The chemical problem on this face of Natterin-3, from Termitoidae, is that greasy and polar groups sit side by side. Short strands and the loops between them expose aromatic and aliphatic side chains among charges and backbone groups, so a binder has to cover the hydrophobic parts without leaving their polar neighbours short of partners. The binder here is a nanobody, mutated one residue at a time, and each variant is compared with the parent sequence, meaning the best design so far. All structures and outcomes below are computed predictions, and none comes from an experiment.

Target sequence: MSGACWVGAAYGSVPEGAVHAGYDKDGGRLFVGRTFYESDIMPAKIVPNQGTAYVSYDGQEHPVMHYEVLCNVESLWKTARDGRVPPNALHVGCTKIGERLYVGRVSHDGTLTPGKVHPSHRVCYIPYDGLEIPFKEYEVLVTK

Starting nanobody: EVQLVESGGGLVQAGGSLRLSCVASGITIANDVVAWYRQPPGNERDWVATIFSGKNYYADSVKGRFTVSRDNAKNTLYLQMNSLEPEDTATYYCWDLDAGIWGQGTLVTVSS

Predicted complex (target, then binder):
């Protein structure tokens, strides 16, 4: 189903029906977002407890205050690796040359952190602790 | 059937203007992330403009000259191109990120 619902939000807010992606070290829930950043549309980690969201770009984690939130979608997470995505992976973003970016998530440092799967780079990047951290193994958000 | 159909391309002299249209059918684009890309002859596809979350974004090479807009009643994405330069010569493509589809393209040729 390509009927994902994206709702504009800001400053860590999430509307009813927001899709939970995981949890932070403090147990706070993390949500799936997307935003325009440096000519790309890319996945964002929404962190309500911090009043912000984050993207990973060029080796660093960057705060972003305005974003869209993924809502009201039956979703599930499938294991993948090496930049691969399942056929029903949710289309979330794209690079400035039109390469698609997908939502991934990674268990890391006691968190379950959403990030971006970048197929040509063969990794999922997560924004974490000020850094853009690549992982060859990850889960991908799919819709059914 | 889902498709995006671009129109409005053609030959124009440098300094001129064109308005491109992209009509969507089989989907509603009102809440989608939509964009224009272009592919100059012999070159890779390049981003031009995007509508995201109610804001318009532009590549540096077209800022101030191009305007992207969307008419929800007509289910149509537009690109107004002013002060055209020969370097703007390209096939222009409409893109709907959320639907994951491209249009077939419309050729814009800017003569000097």
């Amino acid at each position: 189903m390509s009927g994902a619902c994206w709702v504009g939000a800001a400053y860590g807010s999430v509307p009813e029906g927001a899709v939970h992606a995981g949890y932070d070290k403090d147990g706070g829930r993390l949500f799936v977002g997307r935003t325009f950043y440096e000519s790309d549309i890319m996945p964002a980690k929404i962190v309500p407890n911090q009043g912000t969201a984050y993207v990973s770009y060029d080796g660093q984690e960057h705060p972003v205050m305005h974003y869209e939130v993924l809502c009201n979608v039956e979703s599930l997470w499938k294991t993948a690796r090496d930049g691969r995505v399942p056929p029903n992976a949710l289309h979330v973003g794209c690079t400035k040359i039109g390469e698609r970016l997908y939502v991934g998530r990674v268990s890391h440092d006691g968190t379950l952190t959403p990030g971006k799967v970048h197929p040509s780079h063969r990794v999922c990047y997560i924004p974490y602790d000020g850094l853009e951290i690549p992982f060859k193994e990850y889960e991908v958000l799919v819709t059914k | 059937e889902v498709q995006l159909v671009e129109s409005g391309g053609g030959l124009v002299q440098a300094g001129g203007s064109l308005r491109l249209s992209c009509v969507a059918s089989g989907i509603t684009i009102a809440n989608d992330v939509v964009a224009w890309y272009r592919q100059p002859p012999g070159n890779e596809r390049d981003w031009v403009a995007t509508i995201f979350s109610g804001k318009n974004y532009y590549a540096d090479s077209v800022k101030g000259r191009f305007t992207v807009s969307r008419d929800n009643a007509k289910n149509t994405l537009y690109l107004q191109m002013n002060s055209l330069e020969p370097e703007d010569t390209a096939t222009y493509y409409c893109w709907d990120l959320d639907a994951g589809i491209w249009g077939q393209g419309t050729l814009v040729t800017v003569s000097s």

Residues are numbered sequentially along each chain, without an antibody numbering scheme.

## Round 1: position 53

The first mutation is serine 53 to histidine, in the nanobody's CDR2, where the serine rests against the target's Glu68. The variant ranks worse. The model cannot place it on the target with confidence, so there are no new contacts to read. An imidazole ring may simply need more room than this spot offers.

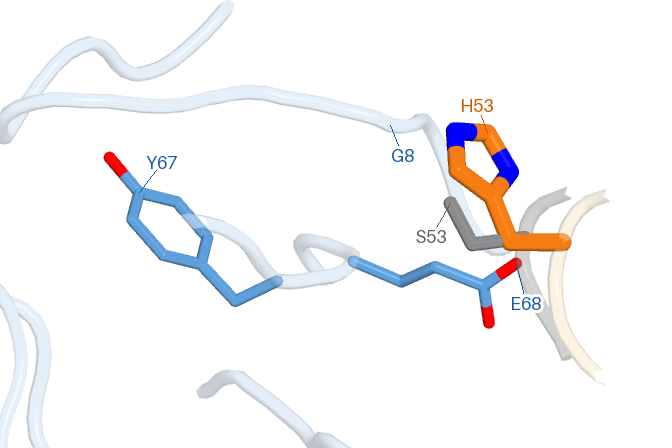
Serine 53 to histidine near the target's Tyr67 and Glu68, with the old side chain in gray, the new one in orange and target residues in blue. The close-ups each come from a single predicted structure, whose polar contacts are dashed; a bond that most other predictions lack is treated as absent in the text.

## Round 2: position 53

Serine 53 to proline changes the same neighbour of the target's Glu68. Predicted affinity is lower, and the binding mode is again uncertain. Proline restricts the backbone and has no hydrogen bond donor. Together with histidine, it suggests a preference for a small, polar residue here, and serine stays.

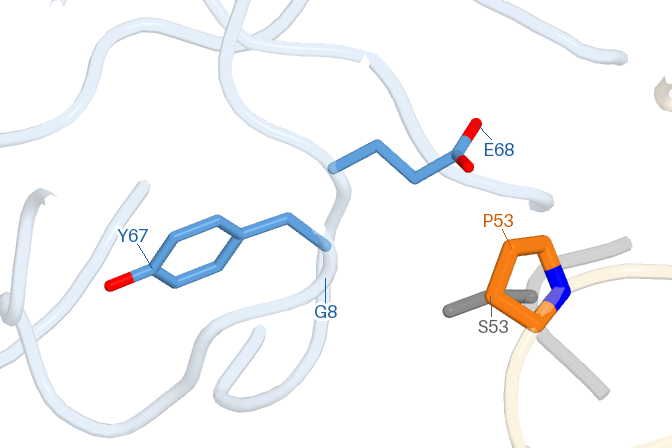
Serine 53 to proline, with the target's Gly8, Tyr67 and Glu68.

## Round 3: position 52

Next door in CDR2, the mutation is phenylalanine 52 to aspartate. The ring lies against the target's Arg34, Thr35, Phe36, Ile41 and Glu68. The calculation disfavors the change and finds no reliable docking arrangement. Aspartate could in principle pair with Arg34, but it gives up a broad nonpolar surface and brings a negative charge toward Glu68, probably a poor trade.

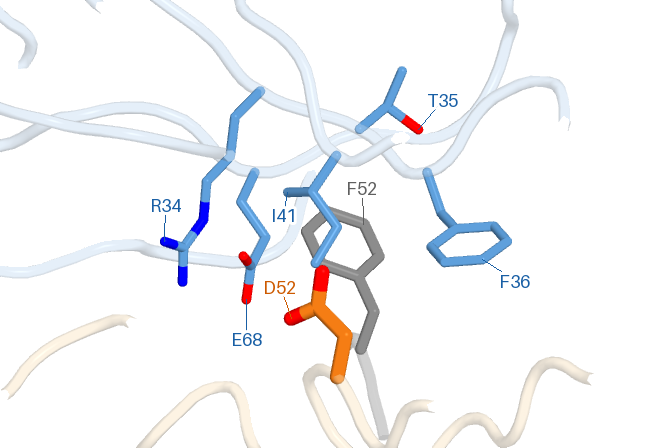
Phenylalanine 52 to aspartate among the target's Arg34, Thr35, Phe36, Ile41 and Glu68.

## Round 4: position 52

Phenylalanine 52 to methionine puts a flexible hydrophobic chain where the ring meets the target's Phe36, Ile41 and their neighbours. This is a poorer predicted binder, with no well-defined placement. Methionine is uncharged, so charge cannot be the whole story at this position. The flat, rigid shape of the ring likely matters.

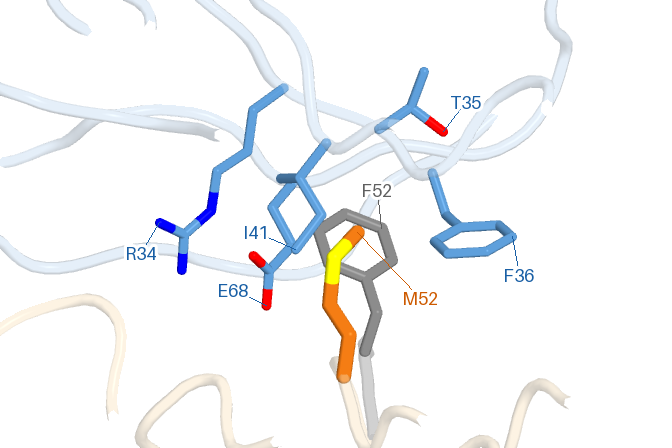
Phenylalanine 52 to methionine, shown with the target's Arg34, Phe36, Ile41 and Glu68.

## Round 5: position 28

Threonine 28 to serine removes a methyl group from a CDR1 residue that has no lasting contact with the target. The ranking is about the same. Serine makes no consistent contact either, which probably explains the indifference, and the parent sequence keeps threonine.

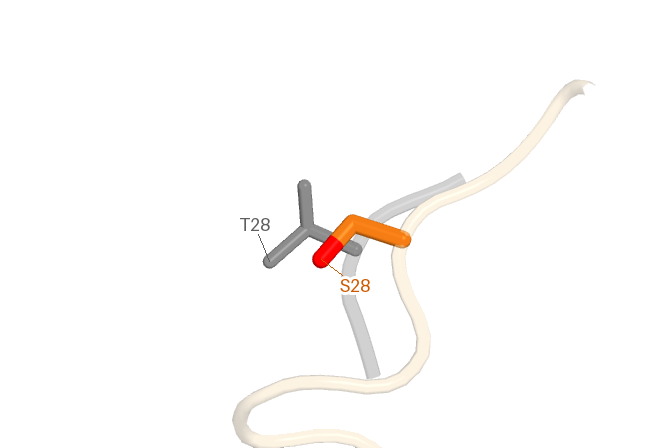
Threonine 28 to serine, with no target residue near enough to draw.

## Round 6: position 52

With phenylalanine 52 to leucine, a branched aliphatic group replaces the ring that spans the target's Arg34, Phe36 and Ile41. The modelled interaction gets weaker, and the complex cannot be positioned reliably. Leucine is strongly hydrophobic, so greasiness alone appears insufficient. An aromatic face can lie along an arginine and meet another ring in ways that leucine cannot.

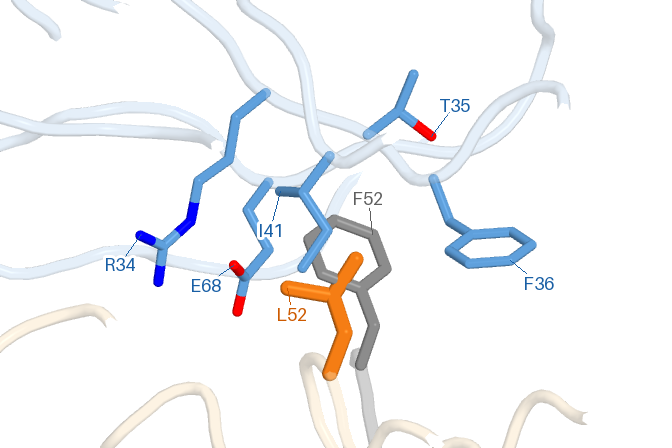
Phenylalanine 52 to leucine beside the target's Arg34, Thr35, Phe36, Ile41 and Glu68.

## Round 7: position 97

In CDR3, the mutation is leucine 97 to phenylalanine. The leucine nestles against the target's Ile41 and the strand formed by Val92, Gly93 and Cys94. The variant ranks worse and has no trustworthy bound structure. My inference is that leucine already fills this patch, and a larger side chain has trouble fitting.

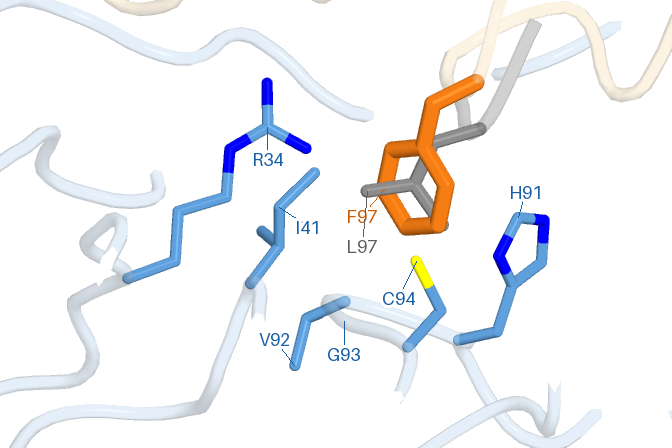
Leucine 97 to phenylalanine, with the target's Ile41, Val92, Gly93 and Cys94.

## Round 8: position 98

Aspartate 98 to glutamate lengthens the CDR3 side chain that forms a salt bridge with the target's Arg34. Predicted affinity drops, and the model no longer settles on a binding mode. Since the charge is unchanged, geometry is the likely issue: an extra methylene shifts the carboxylate and adds flexibility. The starting design remains the parent sequence.

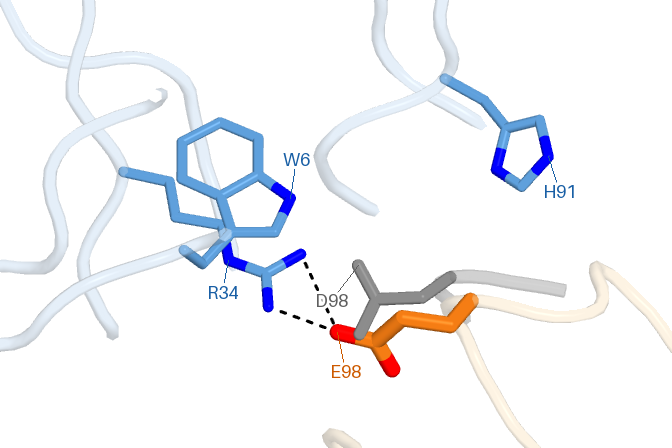
Aspartate 98 to glutamate near the target's Trp6, Arg34 and His91.

## Round 9: position 95

Tryptophan 95 to tyrosine changes an aromatic residue at the base of CDR3 that leans on the target's Arg100. This variant ranks far better and becomes the parent sequence.

The tyrosine sits against the target's Cys94 instead, and elsewhere the nanobody's Asp46 gains a salt bridge with the target's Lys96. A smaller ring may let the two surfaces seat more comfortably, which would account for a change away from the mutation. The contacts alone do not fully explain so large a gain.

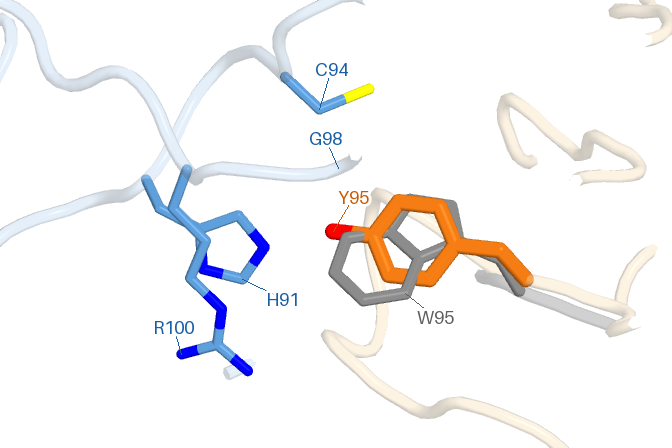
Tryptophan 95 to tyrosine, with the target's His91, Cys94, Gly98 and Arg100.

## Round 10: position 100

Glycine 100 to serine adds a side chain to a CDR3 residue whose backbone hydrogen bonds to the target's Arg100 (the shared number is a coincidence). The modelled interaction gets stronger, and the serine is carried forward along with Tyr95.

The nanobody's Ser100 hydrogen bonds to the target's His91, as Tyr95 now does too, while its Glu44 comes to rest on the target's Ile97. A short hydroxyl side chain plausibly reaches the histidine with little added bulk, and replacing glycine may also steady the loop.

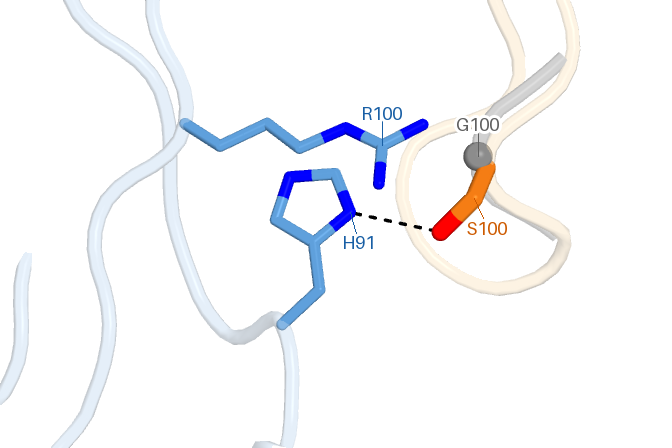
Glycine 100 to serine beside the target's His91 and Arg100.

## Round 11: position 52

Phenylalanine 52 to aspartate is now made in the parent sequence carrying Tyr95 and Ser100, again replacing the ring that covers the target's Phe36 and Ile41. Predicted affinity is far lower, and no dependable placement emerges. The gains in CDR3 apparently cannot make up for losing the aromatic contact in CDR2.

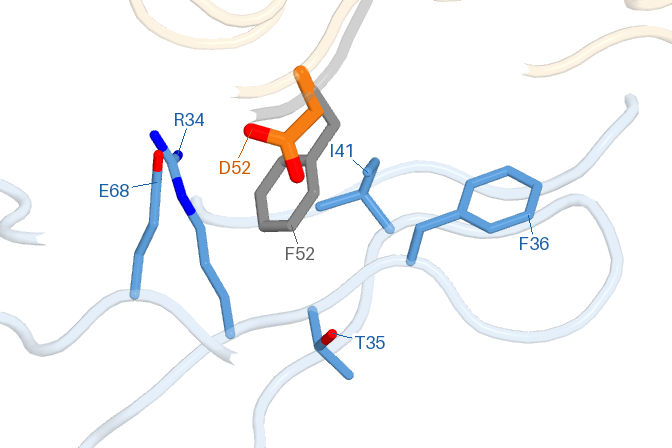
Phenylalanine 52 to aspartate, laid onto the earlier design's pose, with the target's Arg34, Phe36, Ile41 and Glu68.

## Round 12: position 100

Serine 100 to glutamine puts a longer polar group in place of the nanobody's hydrogen bond partner for the target's His91. The result is a poorer predicted binder, so serine stays.

Glutamine touches the target's His91 and Arg100 and hydrogen bonds to the arginine, but the bond to the histidine is gone. Glycine lacks that bond as well, so a short side chain that reaches His91 seems to be the useful feature.

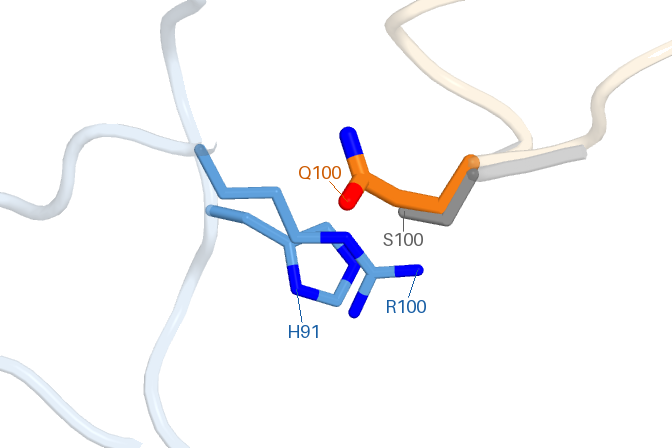
Serine 100 to glutamine, shown with the target's His91 and Arg100.

## Round 13: position 52

Phenylalanine 52 to proline swaps the aromatic ring lying on the target's Arg34, Phe36 and Ile41 for a small saturated one. The calculation strongly disfavors it and leaves the binding mode unresolved. Proline presumably cannot reach across the patch, and it may distort the CDR2 backbone as well.

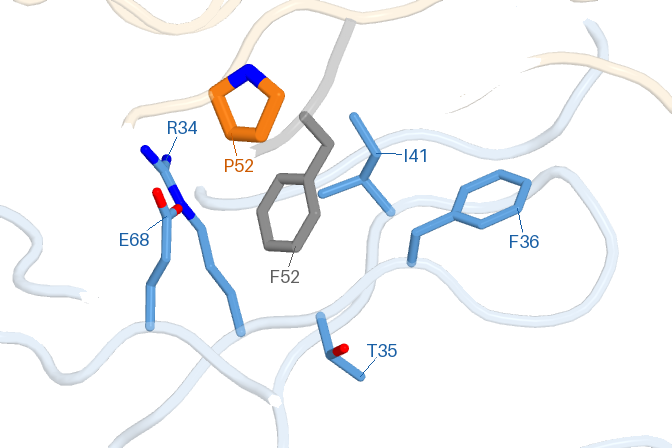
Phenylalanine 52 to proline among the target's Arg34, Thr35, Phe36, Ile41 and Glu68.

## Round 14: position 52

Phenylalanine 52 to serine places a small hydroxyl side chain at the same contact with the target's Phe36, Ile41 and surrounding residues. It ranks far worse, with no convincing docked structure. Charged, aliphatic, cyclic and small polar replacements have all lost ground here, and the simplest shared explanation is the missing aromatic ring.

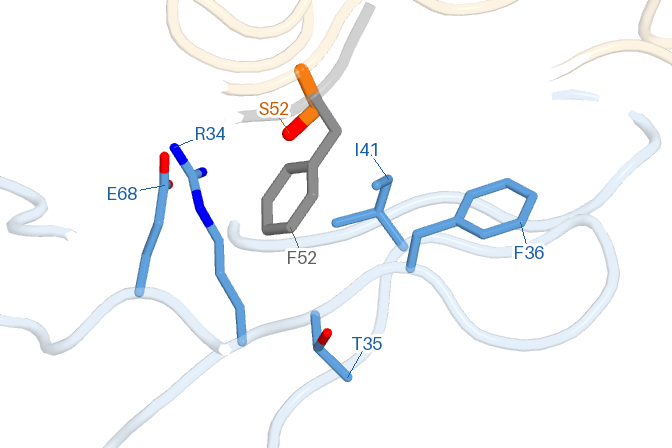
Phenylalanine 52 to serine, laid onto the earlier design's pose, with the target's Arg34, Phe36, Ile41 and Glu68.

## Round 15: position 28

Threonine 28 to valine exchanges a hydroxyl for a methyl at a CDR1 position with no persistent target contact. Predicted affinity is essentially unchanged, and the mutation is not kept. Valine also fails to engage the target steadily, so polarity seems to matter little here.

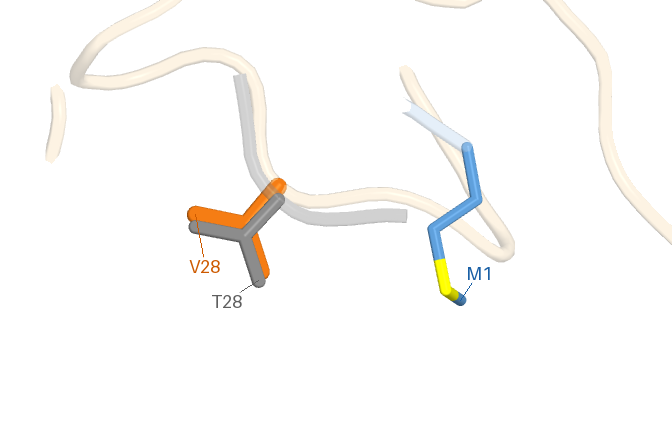
Threonine 28 to valine, with the target's Met1.

## Round 16: position 97

Leucine 97 to arginine introduces a long, charged side chain where the leucine meets the target's Ile41, Val92, Gly93 and Cys94. The modelled interaction gets much weaker, and the nanobody's position becomes uncertain. Like phenylalanine, arginine is probably too big, and it also brings a positive charge to a largely nonpolar patch near the target's Arg34.

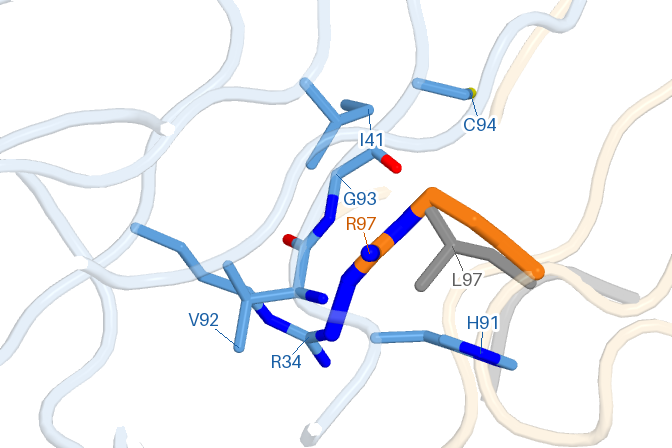
Leucine 97 to arginine near the target's Arg34, Ile41, Val92, Gly93 and Cys94.

## Round 17: position 28

Threonine 28 to serine is repeated in the current parent sequence, where the threonine still has no regular partner on the target. The calculation shows no real preference. Serine finds no partner either, consistent with a position outside the interface, and threonine is retained.

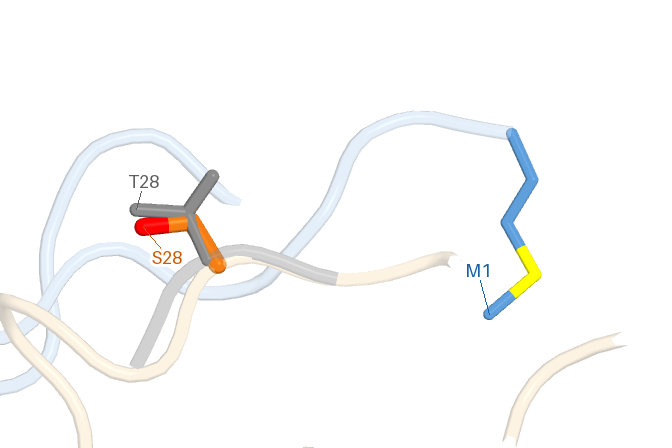
Threonine 28 to serine, with the target's Met1.

## Round 18: position 50

Threonine 50 to tyrosine enlarges a CDR2 residue that only grazes the target's Ile41. The variant is a better predicted binder and becomes the parent sequence.

The tyrosine lies against the target's Phe36, Ser39, Asp40, Ile41 and Cys94, and hydrogen bonds to the backbone of Ser39 and Thr95. The nanobody's Ser53 also gains a hydrogen bond to the target's Glu68. In exchange, the nanobody's Val33 loses touch with Ile41, and its Tyr95 no longer bonds to His91. The likely benefit is that the ring fills space threonine left empty, while its hydroxyl satisfies nearby backbone groups.

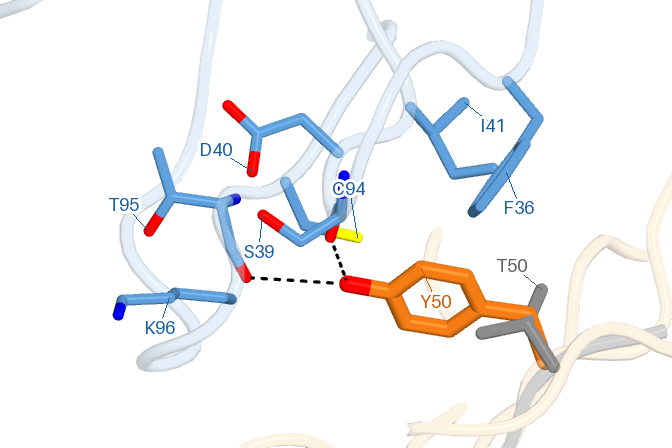
Threonine 50 to tyrosine, with the target's Phe36, Ser39, Asp40, Ile41, Cys94, Thr95 and Lys96.

## The resulting design

The best design overall combines tryptophan 95 to tyrosine, glycine 100 to serine and threonine 50 to tyrosine. It ranks far better than the start, and its interface is predicted with confidence.

Final nanobody: EVQLVESGGGLVQAGGSLRLSCVASGITIANDVVAWYRQPPGNERDWVAYIFSGKNYYADSVKGRFTVSRDNAKNTLYLQMNSLEPEDTATYYCYDLDASIWGQGTLVTVSS

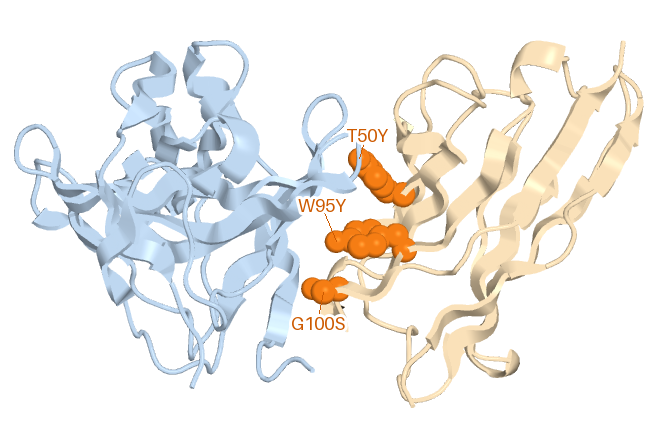
The whole final complex, with the target in pale blue, the binder in pale orange and the side chains that differ from the start as orange spheres.

## What this target wants from a binder

The predictions favor aromatic cover for the target's surface around Phe36 and Ile41. The nanobody's Phe52 reaches from Ile41 to Arg34 and Glu68, and its Tyr50 combines ring packing with hydrogen bonds to the target's backbone. In CDR3, they favor tyrosine over tryptophan at position 95, against the target's Cys94, and leucine at 97, against Ile41 and the Val92 to Cys94 strand.

The favored polar side chains are short: the nanobody's Asp98 for the target's Arg34, Ser100 for His91, and Ser53 for Glu68.

The framework also carries part of the modelled interface. The nanobody's Tyr37, Arg45 and Trp47 hydrogen bond to the target's backbone at Thr95, Ile97 and Lys96 respectively, while its Glu44 and Trp102 rest on Ile97 and Gly98. These residues and CDR2's Tyr57, which touches the target's Phe36, were never mutated, so their individual importance is untested.

On the nanobody, the calculations argue against removing the aromatic ring at 52, enlarging or charging 97, lengthening the side chains at 98 and 100, and placing histidine or proline at 53. Position 28 tolerates serine or valine, but neither offers a predicted gain.